# Changing a minibinder against a bacterial Knr4/Smi1-like protein

The target is a bacterial Knr4/Smi1-like domain-containing protein.

Target sequence: MNMNDLNEAFQLINDFGGDFEGEKDIALIEKAESALNLKFPPSYRVFLKTLGCGDIEGLEFYGLIDDNFESSSVPNAIWLTLHERKASGLPNHLVLIYGLDDGTFYAVDTKTTGLDGENPIVRYGANGVAEKVADSFGSFLLSELKTVL

Starting binder sequence: SSEELSEVEAELRRLAFGAGRYTLRALIQAIQQLLQRLEAVEEDDDDDRERKEYLRAQIESQLEYYERRERRQEEREQQ

The predicted pose of the binder on its target:
């Protein structure tokens, strides 16, 4: 179950701290989905609801801050995704959740849905979608946390 | 000028995507300096003015976010 990985990741965050914005209303999450014209996979939705967005040990995960999707900045995932659709032609099925130093991103790829309802996480850059890096956001979050904790 | 605005935008992206390499204080100082640099850019036309306003909103939003994080970090250290 992909929720097992998310729950383990949440346990690590609880044990080691980190700095997250905090809980977000379901109404705000639905507003974000409407703004992007897509649906978030279960593990990312729970992450947004529970933690919003934030940082732990130098890893910053993009998500929700508030309903300012138009004039905001990183780490507001909704603003960033909309901005990159306009500025660099980001495909409409991707949600940017993590930025790397080289200008590439990790993204939720909502075009592919597994049997558990999850979407894979892919790397995205100048040549488009490169490789899958995880089966779900929950697994991605856990994997990243294990590199620094 | 439009070139100067592009340089500010490139630096903002570098700071945003490389944020994990900085202490919060160093990052906040870098963002504050970038805001001062933006304010010094001369607007050649209405497009420059709109772009500058958009970049200002982004920089101010990012500054507010990292200042909020710094405040939370200071509160944790006092416990």
């Amino acid at each position: 179950m992909n929720m097992n990985d998310l729950n383990e990741a949440f346990q690590l965050i609880n044990d080691f701290g980190g700095d997250f914005e905090g809980e977000k209303d379901i109404a705000l999450i639905e507003k974000a989905e409407s703004a992007l014209n897509l649906k978030f996979p279960p593990s990312y939705r729970v992450f947004l609801k529970t933690l919003g967005c934030g940082d732990i040990e130098g890893l910053e995960f993009y998500g929700l801050i508030d309903d300012n999707f138009e004039s905001s900045s990183v780490p507001n995932a909704i603003w960033l995704t909309l901005h990159e659709r306009k500025a660099s032609g980001l495909p409409n099925h991707l949600v940017l959740i993590y930025g790397l130093d080289d200008g590439t991103f990790y993204a939720v790829d909502t075009k592919t849905t597994g049997l558990d309802g999850e979407n894979p996480i892919v790397r995205y850059g100048a040549n488009g979608v490169a490789e899958k890096v995880a089966d779900s956001f929950g697994s991605f979050l856990l994997s990243e946390l294990k590199t620094v904790l | 000028s439009s070139e100067e605005l592009s340089e500010v935008e490139a630096e903002l992206r570098r700071l945003a995507f490389g944020a994990g390499r900085y202490t919060l204080r160093a990052l906040i100082q870098a963002i504050q300096q970038l805001l001062q640099r933006l304010e010094a850019v001369e607007e050649d036309d209405d497009d420059d003015r709109e772009r500058k306003e958009y970049l200002r909103a982004q920089i101010e939003s990012q500054l507010e976010y990292y200042e909020r994080r710094e405040r939370r970090q200071e509160e944790r250290e006092q416990q």

Every structure and effect on binding here is a computational judgment drawn from a predicted interface, not a measurement.

## 1. What does p.Arg68Leu + p.Arg69Val do to the binder?

The pair is predicted to be strongly deleterious, so the starting design remains the incumbent, the best so far. In the binder's third helix, Arg68 forms a salt bridge with target Glu21, and Arg69 with target Asp19, Asp55 and Glu60. The variant cannot be placed reliably on the target, probably because hydrophobic side chains offer this acidic patch no countercharge.

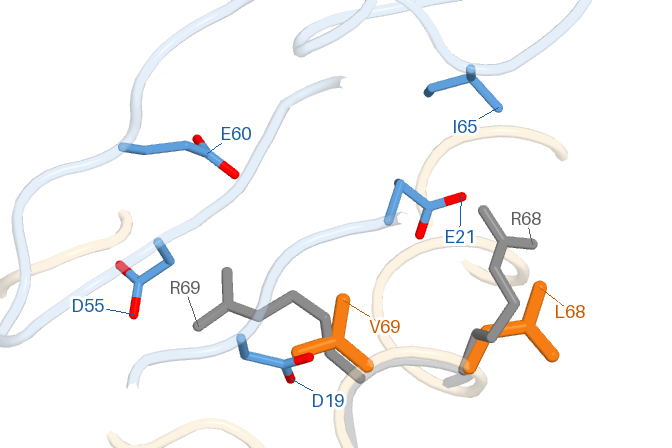
Changes p.Arg68Leu + p.Arg69Val are laid onto the incumbent's pose, with old side chains gray, new ones orange, and target Asp19, Glu21, Asp55, Glu60 and Ile65 blue. Each close-up shows one of several predicted models, with close polar atoms joined by dashes; only those that persist from model to model count as bonds in the text.

## 2. How does p.Glu9Tyr + p.Ala16Tyr fare?

These first-helix changes are predicted to be highly deleterious. Binder Tyr9 packs and hydrogen-bonds with target His83, which glutamate only grazes, and Tyr16 adds target Trp79 to alanine's contact with Val74. Binder Arg69 loses its bridge to target Glu60. The local gains do not explain the result, though bulk at position 16 may shift how the binder sits.

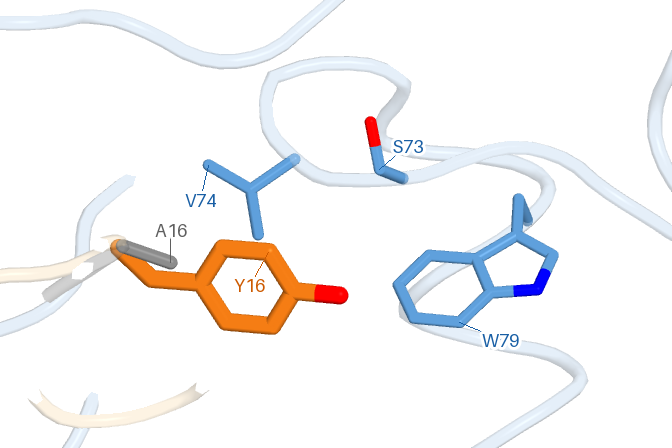
Change p.Ala16Tyr is shown with target Ser73, Val74 and Trp79.

## 3. What follows from p.Gly20Asn + p.Gln62Asn?

The predicted effect is neutral, and the incumbent stays. In the binder's loop, Asn20 packs against target Gly58 and hydrogen-bonds to its backbone, where glycine hardly makes contact. In the third helix, position 62 trades a hydrogen bond with target Ser73 for one with the Val74 backbone. Binder Tyr54 moves from target His83 toward Glu70 and Ser71, so gains and losses may cancel.

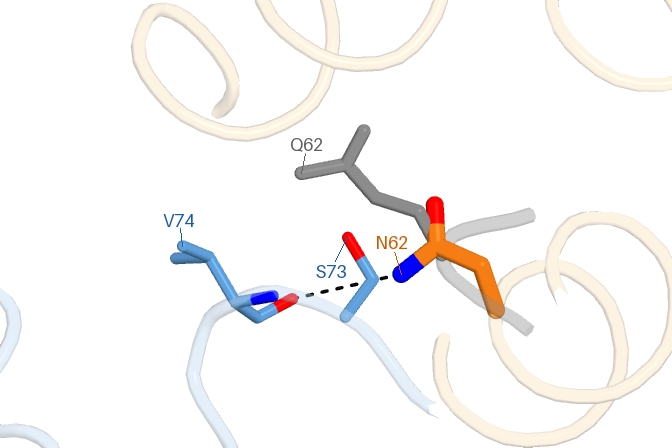
Change p.Gln62Asn appears beside target Ser73 and Val74.

## 4. Does p.Tyr54Lys + p.Gln58Ile make a difference?

This third-helix pair is predicted to be neutral and is not kept. Binder Lys54 gives up tyrosine's hydrogen bonds to target Trp79 and His83, while Ile58 rests against Trp79 as glutamine does. Binder Arg69 again loses its bridge to target Glu60, suggesting that this loss alone does not account for variant 2.

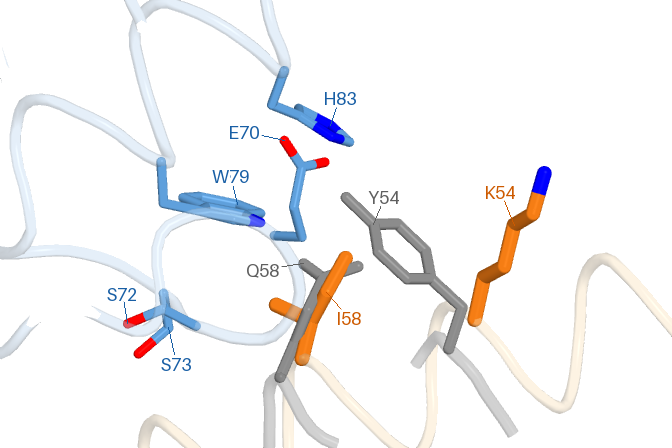
Changes p.Tyr54Lys + p.Gln58Ile are drawn with target Glu70, Ser72, Ser73, Trp79 and His83.

## 5. What happens with p.Ala16His + p.Arg72Trp?

A strongly deleterious effect is predicted, and no dependable binding arrangement emerges. In the incumbent, binder Ala16 sits against target Val74, and third-helix Arg72 bridges target Asp19 and Glu21. Histidine may crowd the first site, while tryptophan removes the positive charge at the second. Either could be responsible.

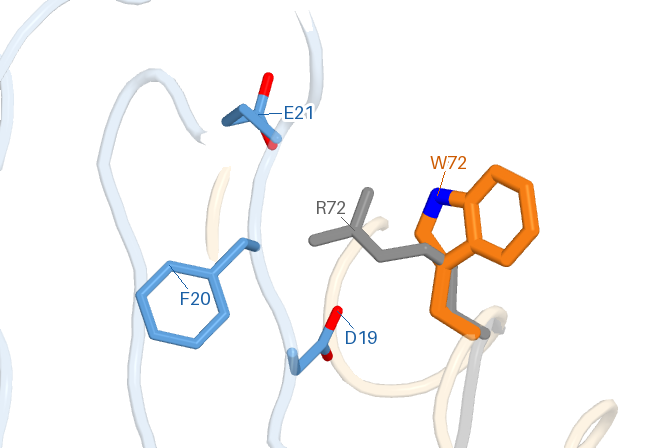
Change p.Arg72Trp is overlaid on the incumbent's pose near target Asp19, Phe20 and Glu21.

## 6. Where does p.Gln58Phe + p.Arg72Lys lead?

The variant is predicted to be severely deleterious. Binder Phe58 keeps the contact with target Trp79 and adds Ser73, but binder Tyr54 and Ser61 lose hydrogen bonds nearby. Lys72 only brushes target Phe20 and Glu21, without arginine's salt bridges. Charge alone may be insufficient here, since arginine's longer, forked side chain can span neighboring carboxylates.

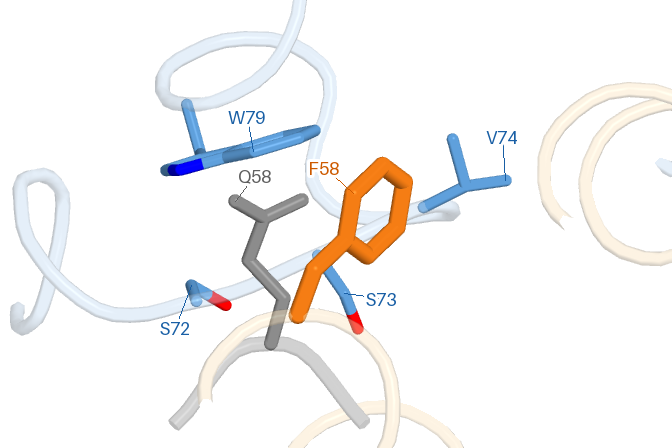
Change p.Gln58Phe is seen with target Ser72, Ser73, Val74 and Trp79.

## 7. What is the effect of p.Arg21Glu + p.Tyr54Asp?

It is predicted to be neutral, leaving the incumbent in place. Binder loop position 21 exchanges a salt bridge to target Asp101 for a like charge close to it, and binder Asp54 retains only a glancing contact with target His83. Neither original side chain seems essential, perhaps because water can replace such polar partners.

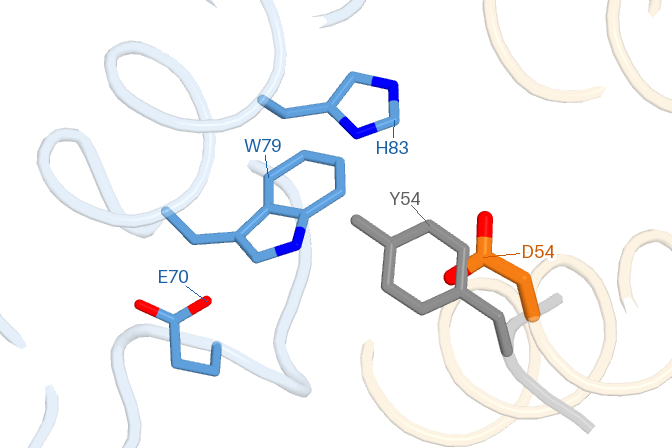
Change p.Tyr54Asp is shown with target Glu70, Trp79 and His83.

## 8. How does the binder respond to p.Ser61Thr + p.Arg76His?

These third-helix changes are predicted to be strongly deleterious. Binder Thr61 still lies against target Ser72, but replaces serine's hydrogen bonds to Ser72 and Ser73 with one to the Ser71 backbone. Binder His76 loses arginine's salt bridge to target Asp19. The cost could come from branching beside the target loop, from reduced positive charge, or from both.

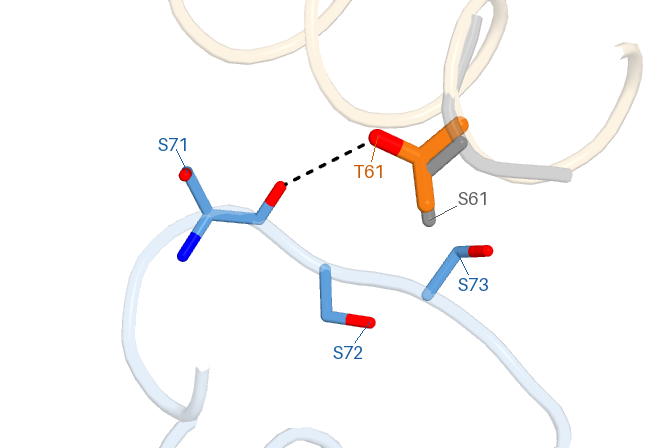
Change p.Ser61Thr appears with target Ser71, Ser72 and Ser73.

## 9. What comes of p.Gln58Leu + p.Arg69Met?

The prediction is highly deleterious. Binder Leu58 extends its packing from target Trp79 to Ser71 and Ser72. Met69 touches target Asp19 and Phe20 but cannot form arginine's salt bridges, and binder Arg72 also loses its bridge to Asp19. Extra packing seems a poor substitute for charge pairing at this patch.

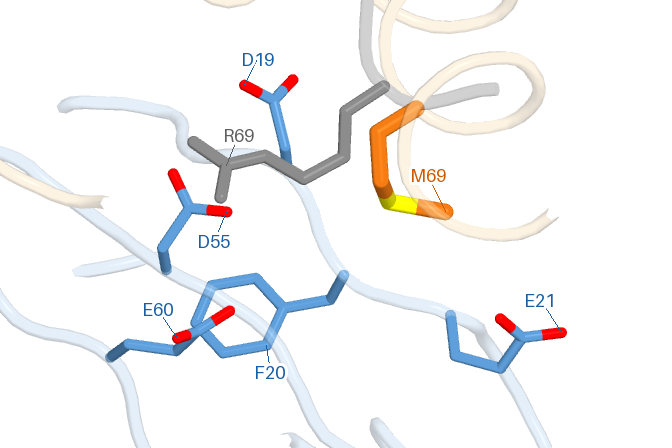
Change p.Arg69Met is drawn among target Asp19, Phe20, Glu21, Asp55 and Glu60.

## 10. How does p.Arg21Met + p.Ala57Leu compare with the incumbent?

It is predicted to be deleterious. Binder Met21 drops the salt bridge to target Asp101, while third-helix Leu57 packs against target Ser71, which alanine scarcely reaches. Because variant 7 tolerates losing that bridge, the bulk at position 57 is the likelier cause, though it is not tested alone.

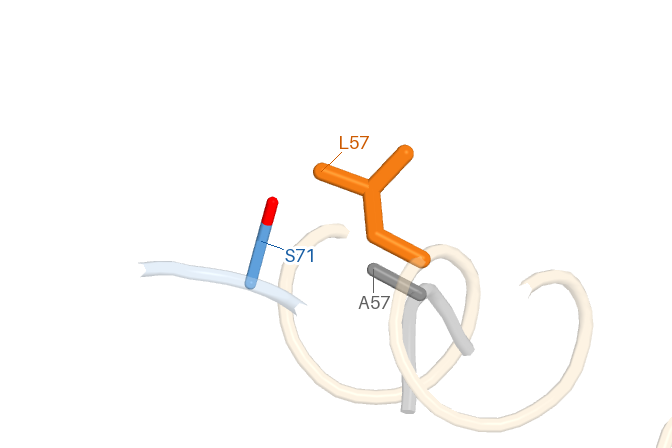
Change p.Ala57Leu is shown beside target Ser71.

## 11. What does p.Gly20Ser + p.Arg21Lys bring?

The pair is predicted to be beneficial, and this variant becomes the incumbent. Binder Ser20 packs against target Gly58 more fully than glycine does, while Lys21 lacks arginine's steady bridge to target Asp101. Binder Tyr54 shifts from target His83 to Glu70 and Ser71. The loop may fit better, but neutral variant 3 shows similar shifts, so the contacts leave the gain unexplained.

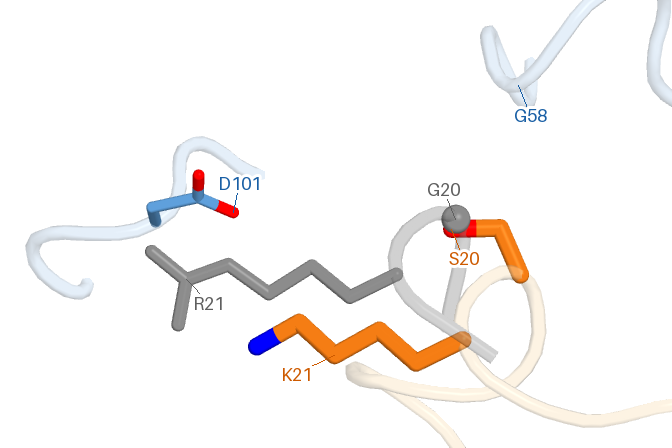
Changes p.Gly20Ser + p.Arg21Lys appear with target Gly58 and Asp101.

## 12. Does p.Tyr54Asp + p.Tyr66His alter the picture?

Against the new incumbent, the pair is predicted to be neutral and is set aside. Binder Asp54 loses tyrosine's contacts with target Glu70, Ser71 and Trp79, and third-helix His66 loses faint ones with target Glu60 and Val74. Binder Ala16 and Phe17 regain packing with target Val74 and Tyr62, respectively, which may compensate.

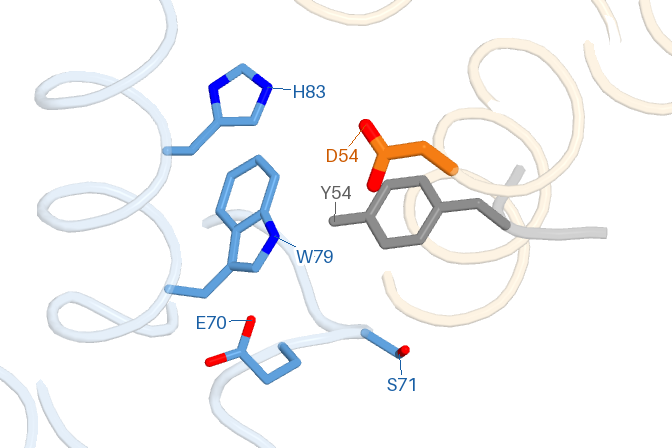
Change p.Tyr54Asp is seen with target Glu70, Ser71, Trp79 and His83.

## 13. What results from p.Ser61Leu + p.Gln62Ser?

A large deleterious effect is predicted. Binder Leu61 packs against target Ser72, where the incumbent's serine makes only light contact. Ser62 loses glutamine's packing with target Ser73 and its hydrogen bond to the Val74 backbone. Together with variant 8, this hints that position 61 needs to stay small, although both variants carry another change.

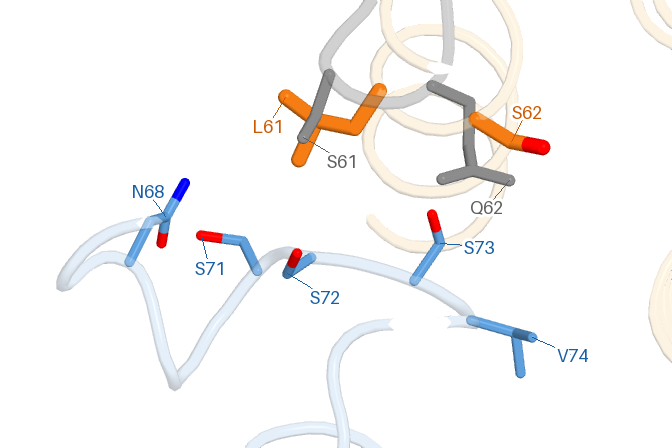
Changes p.Ser61Leu + p.Gln62Ser are drawn with target Asn68, Ser71, Ser72, Ser73 and Val74.

## 14. How does p.Tyr54Ala + p.Arg72Pro turn out?

This variant is predicted to be severely deleterious. Neither new residue keeps a lasting contact with the target. Since other replacements of binder Tyr54 are tolerated, suspicion falls on Pro72, which removes the salt bridges to target Asp19 and Glu21 and may also distort the helix.

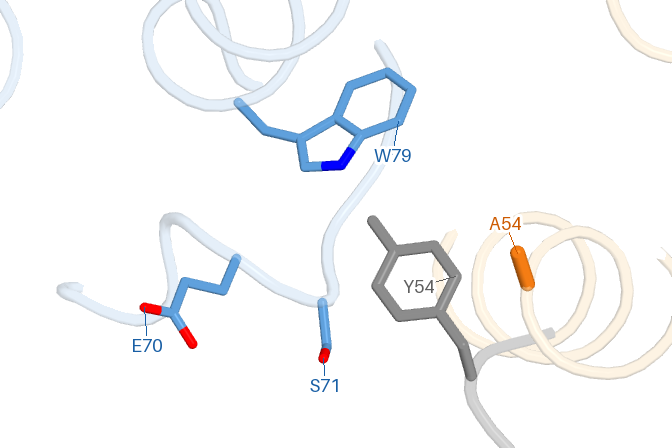
Change p.Tyr54Ala is shown with target Glu70, Ser71 and Trp79.

## 15. What about p.Arg13Lys + p.Tyr65Asn?

The changes are predicted to be strongly deleterious, and the binder's placement becomes uncertain. In the incumbent, first-helix Arg13 pairs with target Glu84, and third-helix Tyr65 lies against target Glu21, Ile65 and Pro75. Lysine keeps the charge with less reach, whereas asparagine probably cannot replace the ring's broad packing surface.

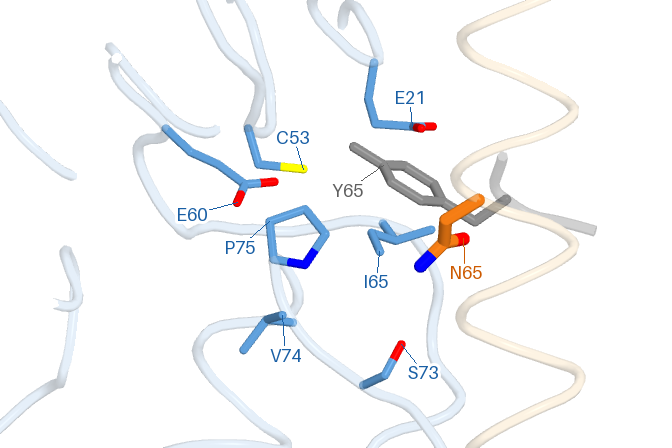
Change p.Tyr65Asn appears among target residues including Glu21, Ile65 and Pro75.

## 16. What effect has p.Tyr65Gly + p.Arg72Lys?

It is predicted to be highly deleterious, again with no reliable fit to the target. Binder Gly65 removes the ring that covers target Ile65 and Pro75 and may loosen the helix. Lys72 may fall short of target Asp19 and Glu21, as in variant 6. Their shares of the loss cannot be separated.

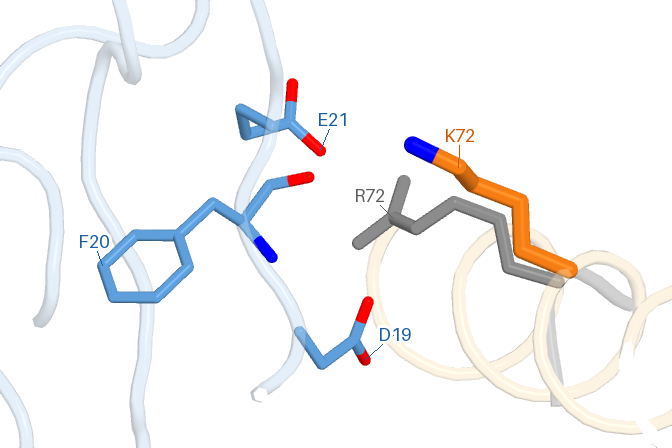
Change p.Arg72Lys is laid onto the incumbent's pose beside target Asp19, Phe20 and Glu21.

## 17. Where does p.Leu12Tyr + p.Gln62Leu leave the design?

The variant is predicted to be beneficial and takes over as the incumbent. In the binder's first helix, Leu12 has no steady partner, but Tyr12 packs against target Ser73 and Trp79 and hydrogen-bonds to Ser73 and the Val74 backbone. Binder Leu62 gives up glutamine's hold on that same loop. Tyrosine plausibly drives the gain, with a ring for packing and a hydroxyl for the loop's polar groups, although neither change is tested alone.

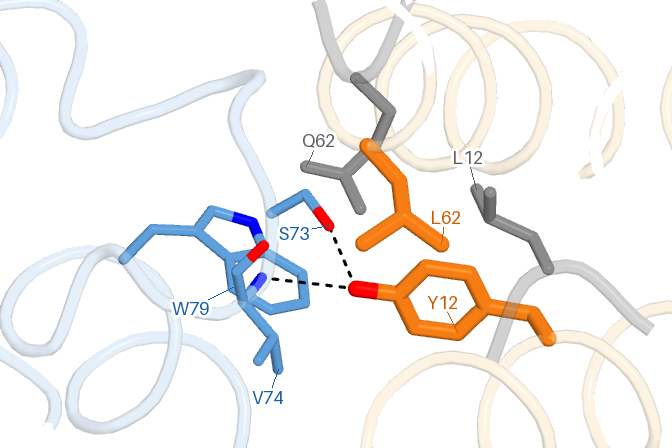
Changes p.Leu12Tyr + p.Gln62Leu are shown with target Ser73, Val74 and Trp79.

## 18. How does p.Leu62Tyr + p.Arg69Lys perform?

The predicted effect is neutral, so neither change is retained. Binder Tyr62 packs against target Ser73 and Val74, which leucine only skims, while binder Tyr12 loses its packing with target Trp79. Lys69 preserves arginine's salt bridges to target Asp19 and Asp55, suggesting that either positive side chain can serve here.

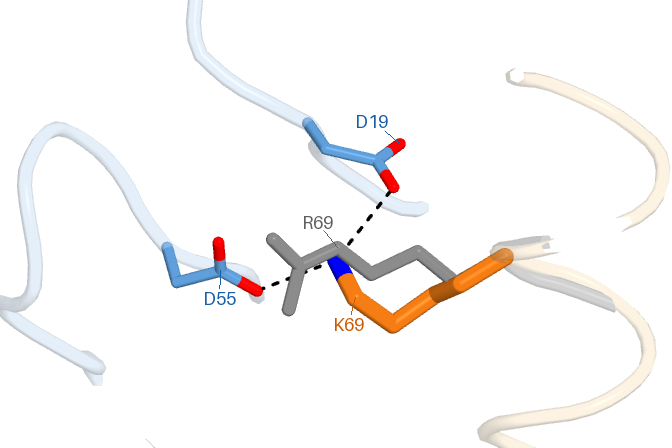
Change p.Arg69Lys is drawn with target Asp19 and Asp55.

## 19. What does p.Ser20Gly + p.Gln58Met do?

The pair is predicted to be neutral, and the incumbent stands. Binder Met58 keeps glutamine's packing against target Trp79 and its backbone hydrogen bond to target Ser73. Gly20 loosens the contact with target Gly58, but binder Lys21 gains a salt bridge to target Asp101, possibly offsetting it.

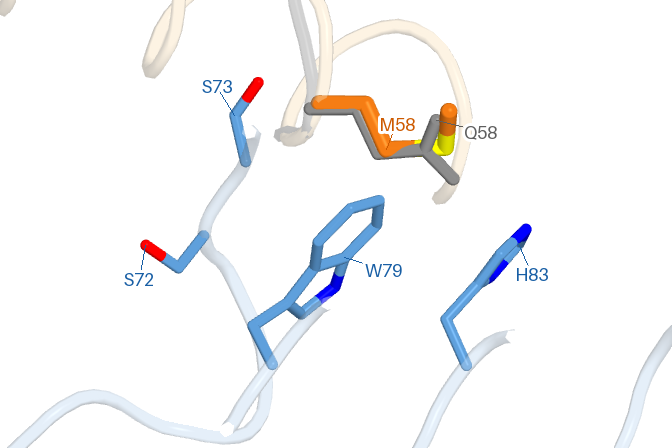
Change p.Gln58Met appears with target Ser72, Ser73, Trp79 and His83.

## Which design comes out best?

Variant 17 is the overall best. It carries p.Leu12Tyr + p.Gly20Ser + p.Arg21Lys + p.Gln62Leu, a combination predicted to be strongly beneficial relative to the start, and its interface is modelled with confidence.

Final binder sequence: SSEELSEVEAEYRRLAFGASKYTLRALIQAIQQLLQRLEAVEEDDDDDRERKEYLRAQIESLLEYYERRERRQEEREQQ

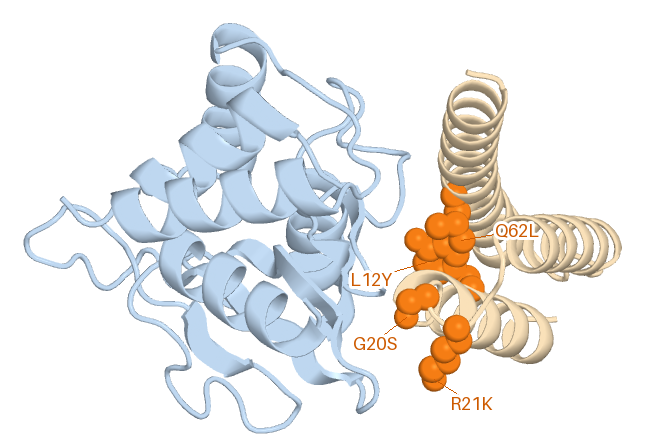
The whole final complex shows the target in pale blue and the binder in pale orange, with side chains that differ from the start as orange spheres.

## What does this target want from a binder?

The predictions favor positive charge along the binder's third helix, at positions 68, 69, 72 and 76, facing target Asp19, Glu21 and Asp55. Lysine appears acceptable at 69, whereas 72 seems to need arginine. They also favor aromatic packing: binder Tyr65 against target Ile65 and Pro75, and binder Tyr12 against target Ser73 and Trp79, with hydrogen bonds to the loop. The best design retains Arg13 opposite target Glu84 and Phe17 against target Tyr62, Val74, Leu80 and Phe105, though Phe17 is never varied.

Small side chains appear preferable at binder positions 16, 57 and 61, close to the target loop from Ser71 to Val74. Binder positions 20, 21, 54, 58 and 62 each accept several kinds of residue. Because the changes come in pairs, these assignments remain inferences. The predictions argue against removing charge opposite the acidic patch, shrinking binder Tyr65, placing proline or glycine in the third helix, and enlarging the small residues merely to add contacts.